Student: The target is putative toxin MJ0142 from Methanocaldococcus jannaschii: MRLKIMELRYKRELEKLIEKAEKSLEASENLYNSEFYDFAVSRIYYSMFYCVKALLLTKEINPKKHSGVLKMFAKEFIKTNELDVELFEYINEAYNYRQTADYDATIEIKKEEAEYLLHKGHIFLNKTKKYLISKNILKGENDNTKS

The starting minibinder is: EERRRRRRLKREIFRLVRRYRRQAIRRRRRPDETSAFLGDILIELYENDTPPTYEALIARLRRRLRQ

In silico complex, binder last:
Amino acid sequence: MRLKIMELRYKRELEKLIEKAEKSLEASENLYNSEFYDFAVSRIYYSMFYCVKALLLTKEINPKKHSGVLKMFAKEFIKTNELDVELFEYINEAYNYRQTADYDATIEIKKEEAEYLLHKGHIFLNKTKKYLISKNILKGENDNTKS
Amino acid sequence: EERRRRRRLKREIFRLVRRYRRQAIRRRRRPDETSAFLGDILIELYENDTPPTYEALIARLRRRLRQ
């Protein structure tokens, strides 16, 4: 009930963030299939980043910078055991791969590394959506299938 | 230079976080207790991103692993 009273403007922004997360992950799959692993990993990171921003909006928190987003993610979802610390590890891993490739031009992201992160990106998005459905912020698949 | 040192220390922190999580599962520690400890580590990591802070977090993780 509490989250059902979420203001309309926050709900629209949250839905747009989830849409951006979905599109980023779709783009990462296309880049992966085209063997652009560095670019794919970047899109995976942004998919996870948009997921976390959406989660933080459920608590009316809207940090602007990466470090603030991750700090509040830890505070509001990890420390509270609302989401598993493995999700924090996944976004940190994606961030590190993206940063390492950008920092050292001689380092190439391997196919296996991009594949691993792509898989974790799908887990991240699915668990984010499941959480939001459980809070009645997003419609469940049963709602969509009943059309 | 300092950026490289921070990255090395941060990698060690996450290595220890994963190690602690595996140990907590093996020892059947309460999930809420594990989440509270690791959450505090992660909050501090992003609140004070300095090498002395990272070294202190490493020491905290290592102490907890020995318990």
């Amino acid at each position: 009930m509490r989250l059902k009273i979420m203001e309309l403007r926050y709900k629209r922004e949250l839905e747009k963030l989830i849409e951006k997360a979905e599109k980023s992950l779709e783009a990462s799959e296309n880049l992966y299939n085209s063997e652009f692993y560095d670019f794919a990993v970047s899109r995976i990171y942004y998919s996870m980043f948009y997921c976390v921003k959406a989660l933080l909006l459920t608590k009316e928190i809207n940090p602007k910078k990466h470090s603030g987003v991750l700090k509040m993610f830890a505070k509001e979802f990890i420390k509270t055991n609302e989401l598993d610390v493995e999700l924090f590890e996944y976004i940190n891993e994606a961030y590190n791969y993206r940063q390492t490739a950008d920092y050292d031009a001689t380092i190439e992201i391997k196919k296996e590394e991009a594949e691993y992160l792509l898989h974790k990106g799908h887990i991240f998005l699915n668990k984010t959506k499941k959480y939001l459905i459980s809070k009645n912020i997003l419609k469940g698949e049963n709602d969509n299938t009943k059309s | 230079e300092e950026r490289r040192r921070r990255r090395r220390l941060k990698r060690e922190i996450f290595r220890l976080v994963r190690r602690y999580r595996r140990q907590a599962i093996r020892r059947r520690r309460r999930p809420d207790e594990t989440s509270a400890f690791l959450g505090d580590i992660l909050i501090e990591l992003y609140e004070n991103d300095t090498p002395p802070t990272y070294e202190a977090l490493i020491a905290r993780l290592r102490r907890r692993l020995r318990q």

Tutor: All structures and binding changes here are computed predictions, not measurements.

Student: The first trial is F14M+R18K+I43W+Y46R. Binder F14 rests against target F88 and N92, R18 against E89, I43 against A74 and K75, and Y46 against S67, L70, K71 and F88. What's the likely effect?

Tutor: Likely a large loss in binding, with no reliable placement on the target. Added bulk at 43 or charge at 46 may disrupt packing, but neither is isolated.

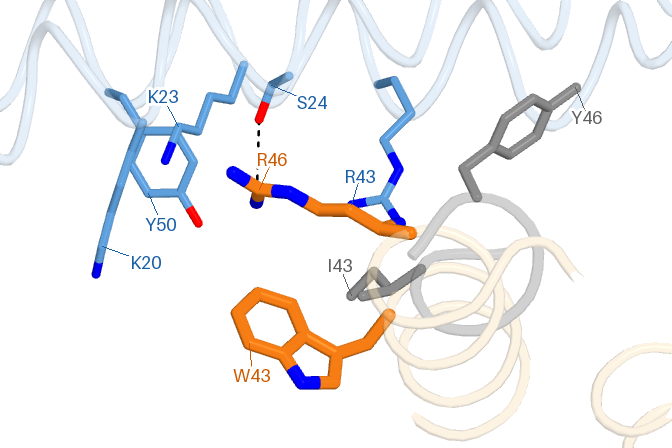
Y46R and I43W near target K20, K23, S24, R43 and Y50, with the old binder overlaid on the new pose (old side chains gray, new orange, target blue). Only one of the repeated predictions is pictured each time, with dashes for its possible hydrogen bonds; the text follows the consensus of the predictions, so the two can differ.

Student: True or false: R18S alone, shortening the side chain against target E89, would outperform the starting design.

Tutor: True, by a large predicted margin, and it becomes the parent sequence. Serine only grazes target E89, while binder R21 trades its salt bridge with target D84 for one with E89 and lies against E86. A small residue may relieve crowding here.

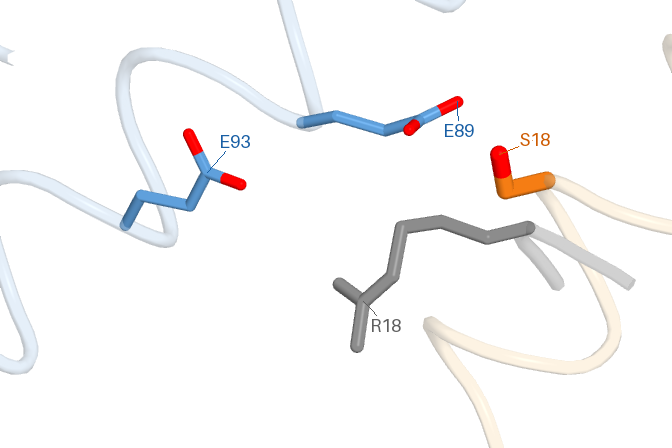
R18S beside target E89 and E93.

Student: Binder R5 has no steady contact, S18 grazes target E89, S35 hydrogen-bonds to N81, and I43 meets A74 and K75. Does R5E+S18R+S35A+I43V improve recognition?

Tutor: No, predicted recognition worsens. Alanine loses the hydrogen bond, and valine adds target K71. The restored arginine pairs with target E89, while binder R21 shifts back to target D84. Undoing R18S is a plausible cause.

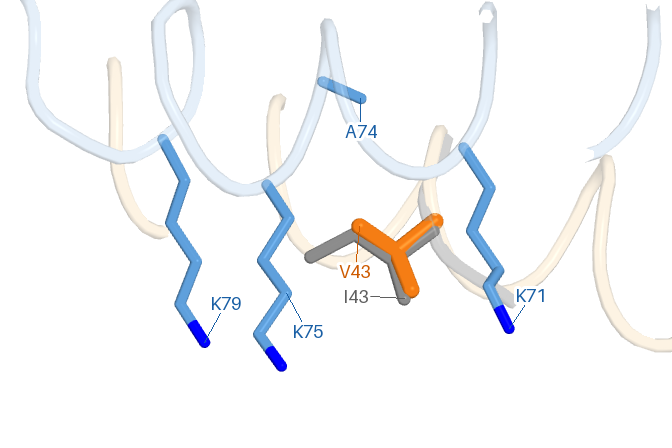
I43V among target K71, A74, K75 and K79.

Student: D32K+S35A+I43V+E47S repeats two of those mutations. Binder D32 brushes target N81, and E47 forms a salt bridge with target K71. Would this variant outcompete the parent sequence?

Tutor: Plausibly yes, with a slight predicted edge, so all four carry forward. Binder K32 brushes target N81, A35 rests on it, V43 meets K71, A74 and K75, and S47 gives up the bridge. Smaller side chains seem acceptable here, though the contacts don't explain the gain.

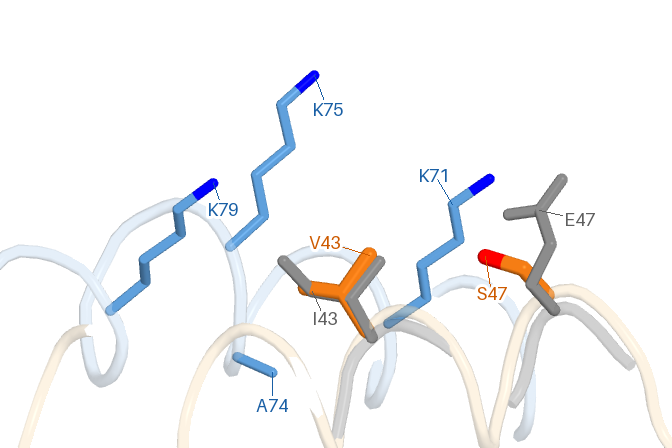
I43V and E47S with target K71, A74, K75 and K79.

Student: Binder R7 and S18 skim target Y103 and E89, while A35 and L42 sit against target N81 and F88. What's the likely effect of R7M+S18H+A35Y+L42F?

Tutor: Likely a large loss in binding, and no dependable pose emerges. Three new rings at the interface may be more than it can accommodate.

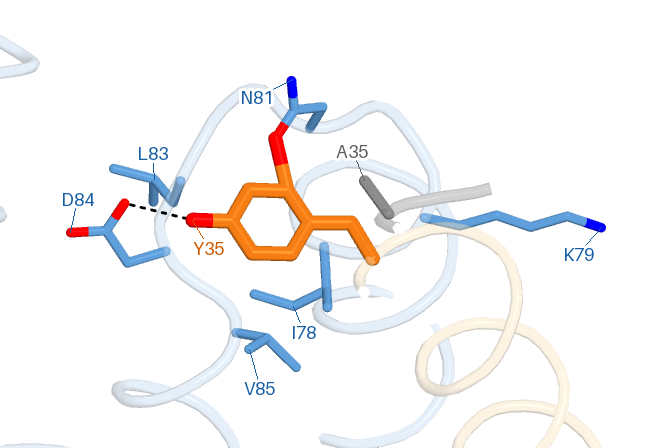
A35Y near target I78, K79, N81 and V85.

Student: True or false: F14M, replacing the ring against target F88 and N92, would outperform the parent sequence.

Tutor: False, they are predicted to tie, so it isn't kept. Methionine holds both contacts and adds target E89, to which binder S18 now hydrogen-bonds. A flexible hydrophobic chain apparently substitutes for the ring.

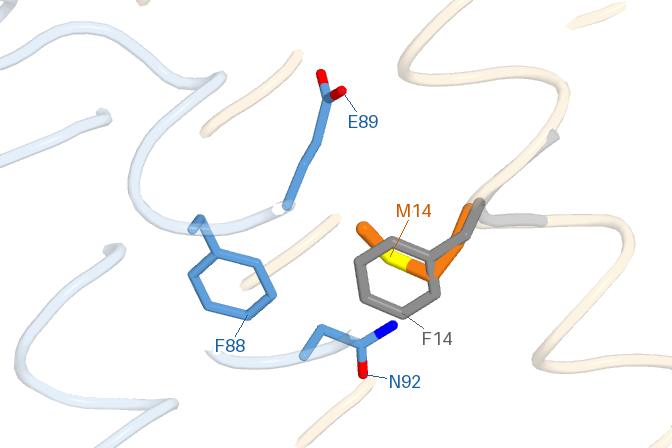
F14M against target F88, E89 and N92.

Student: Binder K32 only brushes target N81. Does K32N improve recognition?

Tutor: No, modelled recognition is unaffected, and lysine stays. Asparagine hydrogen-bonds to target N81, and binder R3 reaches target Y103. A peripheral hydrogen bond may merely replace one with water.

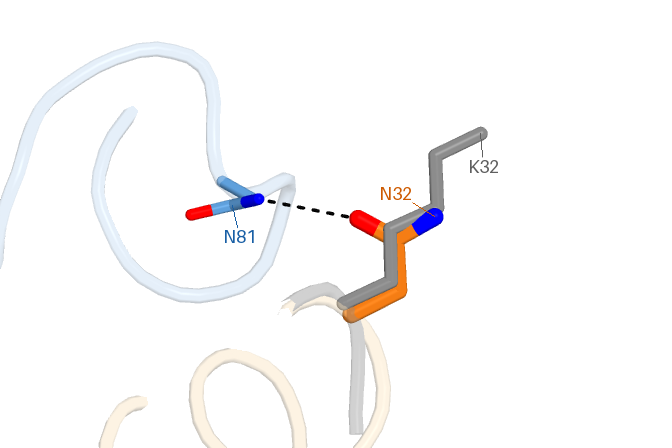
K32N beside target N81.

Student: Binder R5 and Y54 lack steady contacts, F14 meets target F88 and N92, and R21 lies on V85 and pairs with E89. Would R5E+F14M+R21Y+Y54Q outcompete the parent sequence?

Tutor: Plausibly not; the predictions look evenly matched, and nothing is kept. Methionine retains the ring's partners, tyrosine covers target V85 and E86, and binder R7 and S18 hydrogen-bond to target Y103 and E89. The lost salt bridge may be dispensable or compensated.

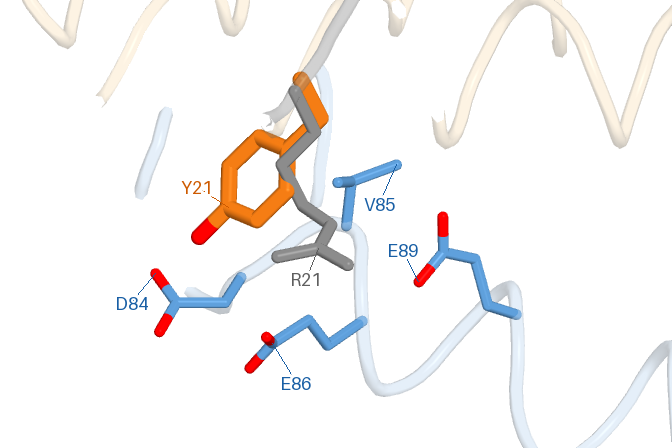
R21Y with target D84, V85, E86 and E89.

Student: In I13V+F14M+I25E+P51L, only binder F14 starts with steady contacts, to target F88 and N92. What's the likely effect?

Tutor: Likely a gain in binding, and this becomes the parent sequence. Binder M14 and S18 engage target E89 as with F14M alone, while E25 sits near the like-charged target E86. Since F14M alone ties, the other mutations presumably contribute, but the contacts don't show how.

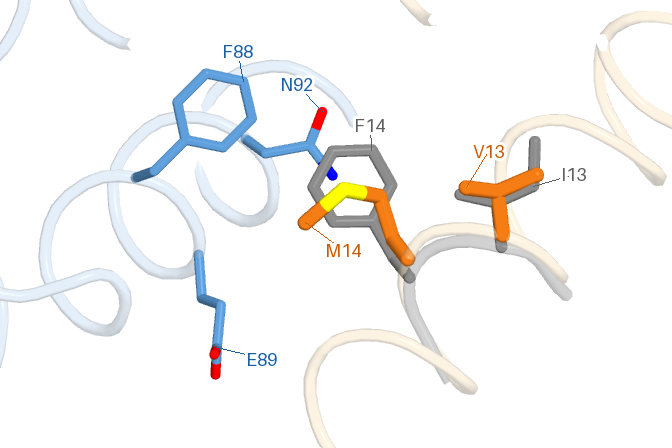
F14M and I13V with target F88, E89 and N92.

Student: Binder R21 lies on target V85 and bridges to E86 and E89. Binder P31 skims target N81, G39 skims A74, I78 and K79, and D40 pairs with K79. True or false: R21H+P31H+G39D+D40Y would outperform the parent sequence.

Tutor: False, it is expected to underperform badly, with no trustworthy pose. Aspartate may not fit where glycine approaches the target, and tyrosine cannot replace the salt bridge at 40.

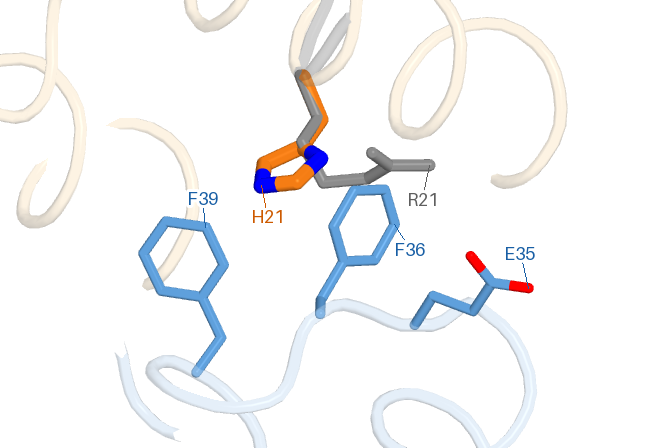
R21H near target E35, F36 and F39, with the old binder overlaid on the new pose.

Student: Binder Y46 nestles among target S67, L70, K71 and F88 and hydrogen-bonds to N92. Does Y46F improve recognition?

Tutor: No, predicted recognition is about the same, so tyrosine stays. Phenylalanine keeps the packing, although both it and binder M14 lose target N92. The ring seems to matter more than its hydroxyl.

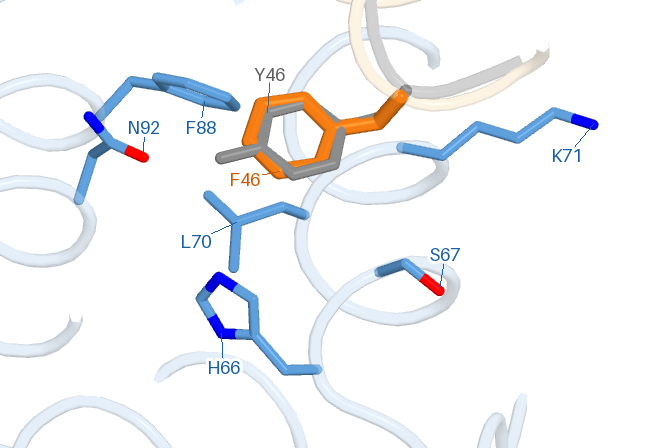
Y46F among target S67, L70, K71, F88 and N92.

Student: Binder R11 lightly touches target N96 and T100. Would R11T outcompete the parent sequence?

Tutor: Plausibly not; they are modelled as even, and arginine stays. Threonine makes no steady contact, and binder M14 slips off target N92. These contacts probably contribute little.

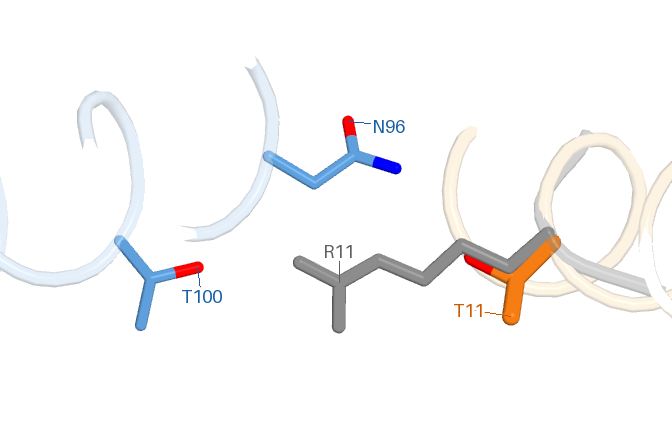
R11T near target N96 and T100.

Student: R11T+R21Q+A35M+Y46V also changes the binder's arginine at target V85, E86 and E89, its alanine at N81, and its ring beside L70 and F88. What's the likely effect?

Tutor: Likely a large loss in binding. Glutamine keeps only target V85, methionine still meets N81, and valine loses S67 and N92. Binder L38 also leaves target V85, and new contacts with target N96, T100 and D104 don't compensate. Losing the ring is a reasonable suspect, though bulk at 35 could contribute.

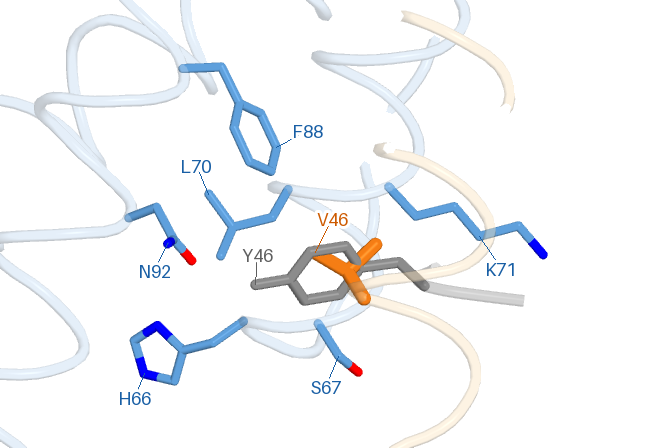
Y46V among target S67, L70, K71, F88 and N92.

Student: Binder S18 hydrogen-bonds to target E89, A35 meets N81, L38 meets V85, and G39 skims A74, I78 and K79. True or false: S18K+A35W+L38F+G39E would outperform the parent sequence.

Tutor: False, computed binding is far weaker, and the placement is uncertain. Every mutation adds bulk, which may hold the binder's helices away from the target.

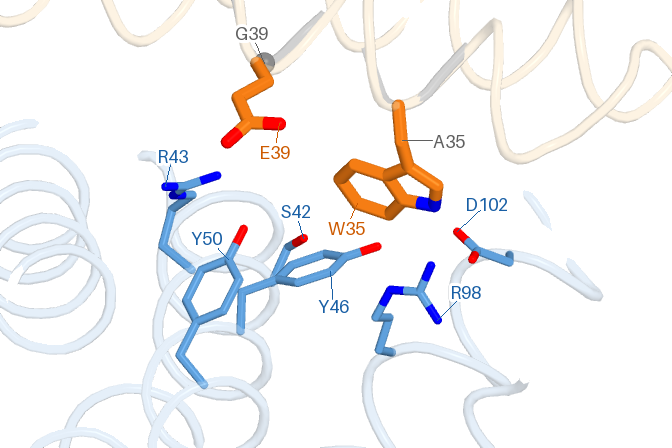
A35W and G39E near target R43, Y46, Y50 and R98, with the old binder overlaid on the new pose.

Student: Does R21A, removing the arginine that lies on target V85 and bridges to E86 and E89, improve recognition?

Tutor: No, predicted recognition is unaffected, and the parent sequence stands. Alanine hardly reaches target V85, but binder R22 takes over the bridge to target E89, and binder S47 hydrogen-bonds to target K71. These may cover the loss.

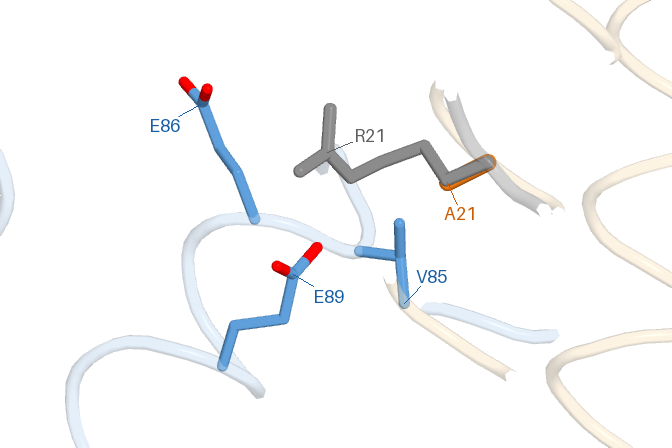
R21A beside target V85, E86 and E89.

Student: Binder K32 and A35 adjoin target N81, A36 grazes K79, and G39 skims A74, I78 and K79. Would K32L+A35Q+A36Y+G39Q outcompete the parent sequence?

Tutor: No, it is predicted to lose heavily, without a convincing pose. Crowding along the second helix is again plausible, though no single mutation can be blamed.

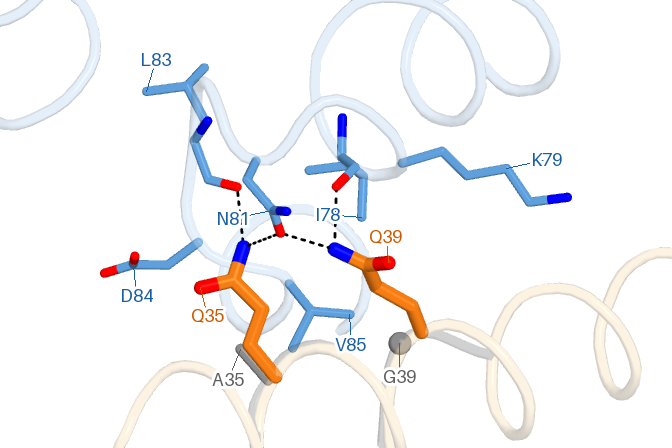
A35Q and G39Q near target I78, K79, N81 and V85, with the old binder overlaid on the new pose.

Student: Which design is best overall?

Tutor: The one combining R18S, D32K+S35A+I43V+E47S and I13V+F14M+I25E+P51L. It has a confidently modelled interface and is predicted to bind far better than the start: EERRRRRRLKREVMRLVSRYRRQAERRRRRPKETAAFLGDILVELYSNDTLPTYEALIARLRRRLRQ

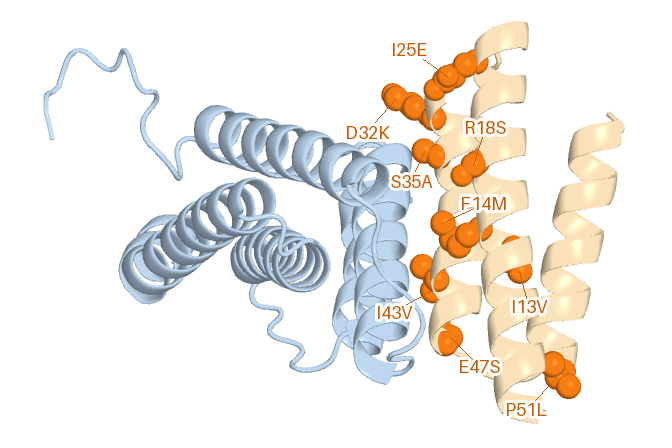
The final complex, with the target pale blue, the binder pale orange and side chains that differ from the start as orange spheres.

Student: What does this target want from a binder?

Tutor: The predictions favor hydrophobic packing around target F88, supplied by methionine or phenylalanine at binder position 14, leucine at 42, and tyrosine or phenylalanine at 46. Binder L38 and V43 extend that surface to target V85 and A74, and binder D40 pairs with target K79, though positions 38, 40, 42 and 43 are never changed alone.

The clearest preference is serine over arginine at binder position 18, facing target E89. The salt bridges from binder R21 look replaceable. Keep binder positions 35 and 39 small, and be wary of shrinking the ring at 46: every variant with a bulky residue at 35 or 39, or without that ring, is predicted to bind far worse, although each carries other mutations too.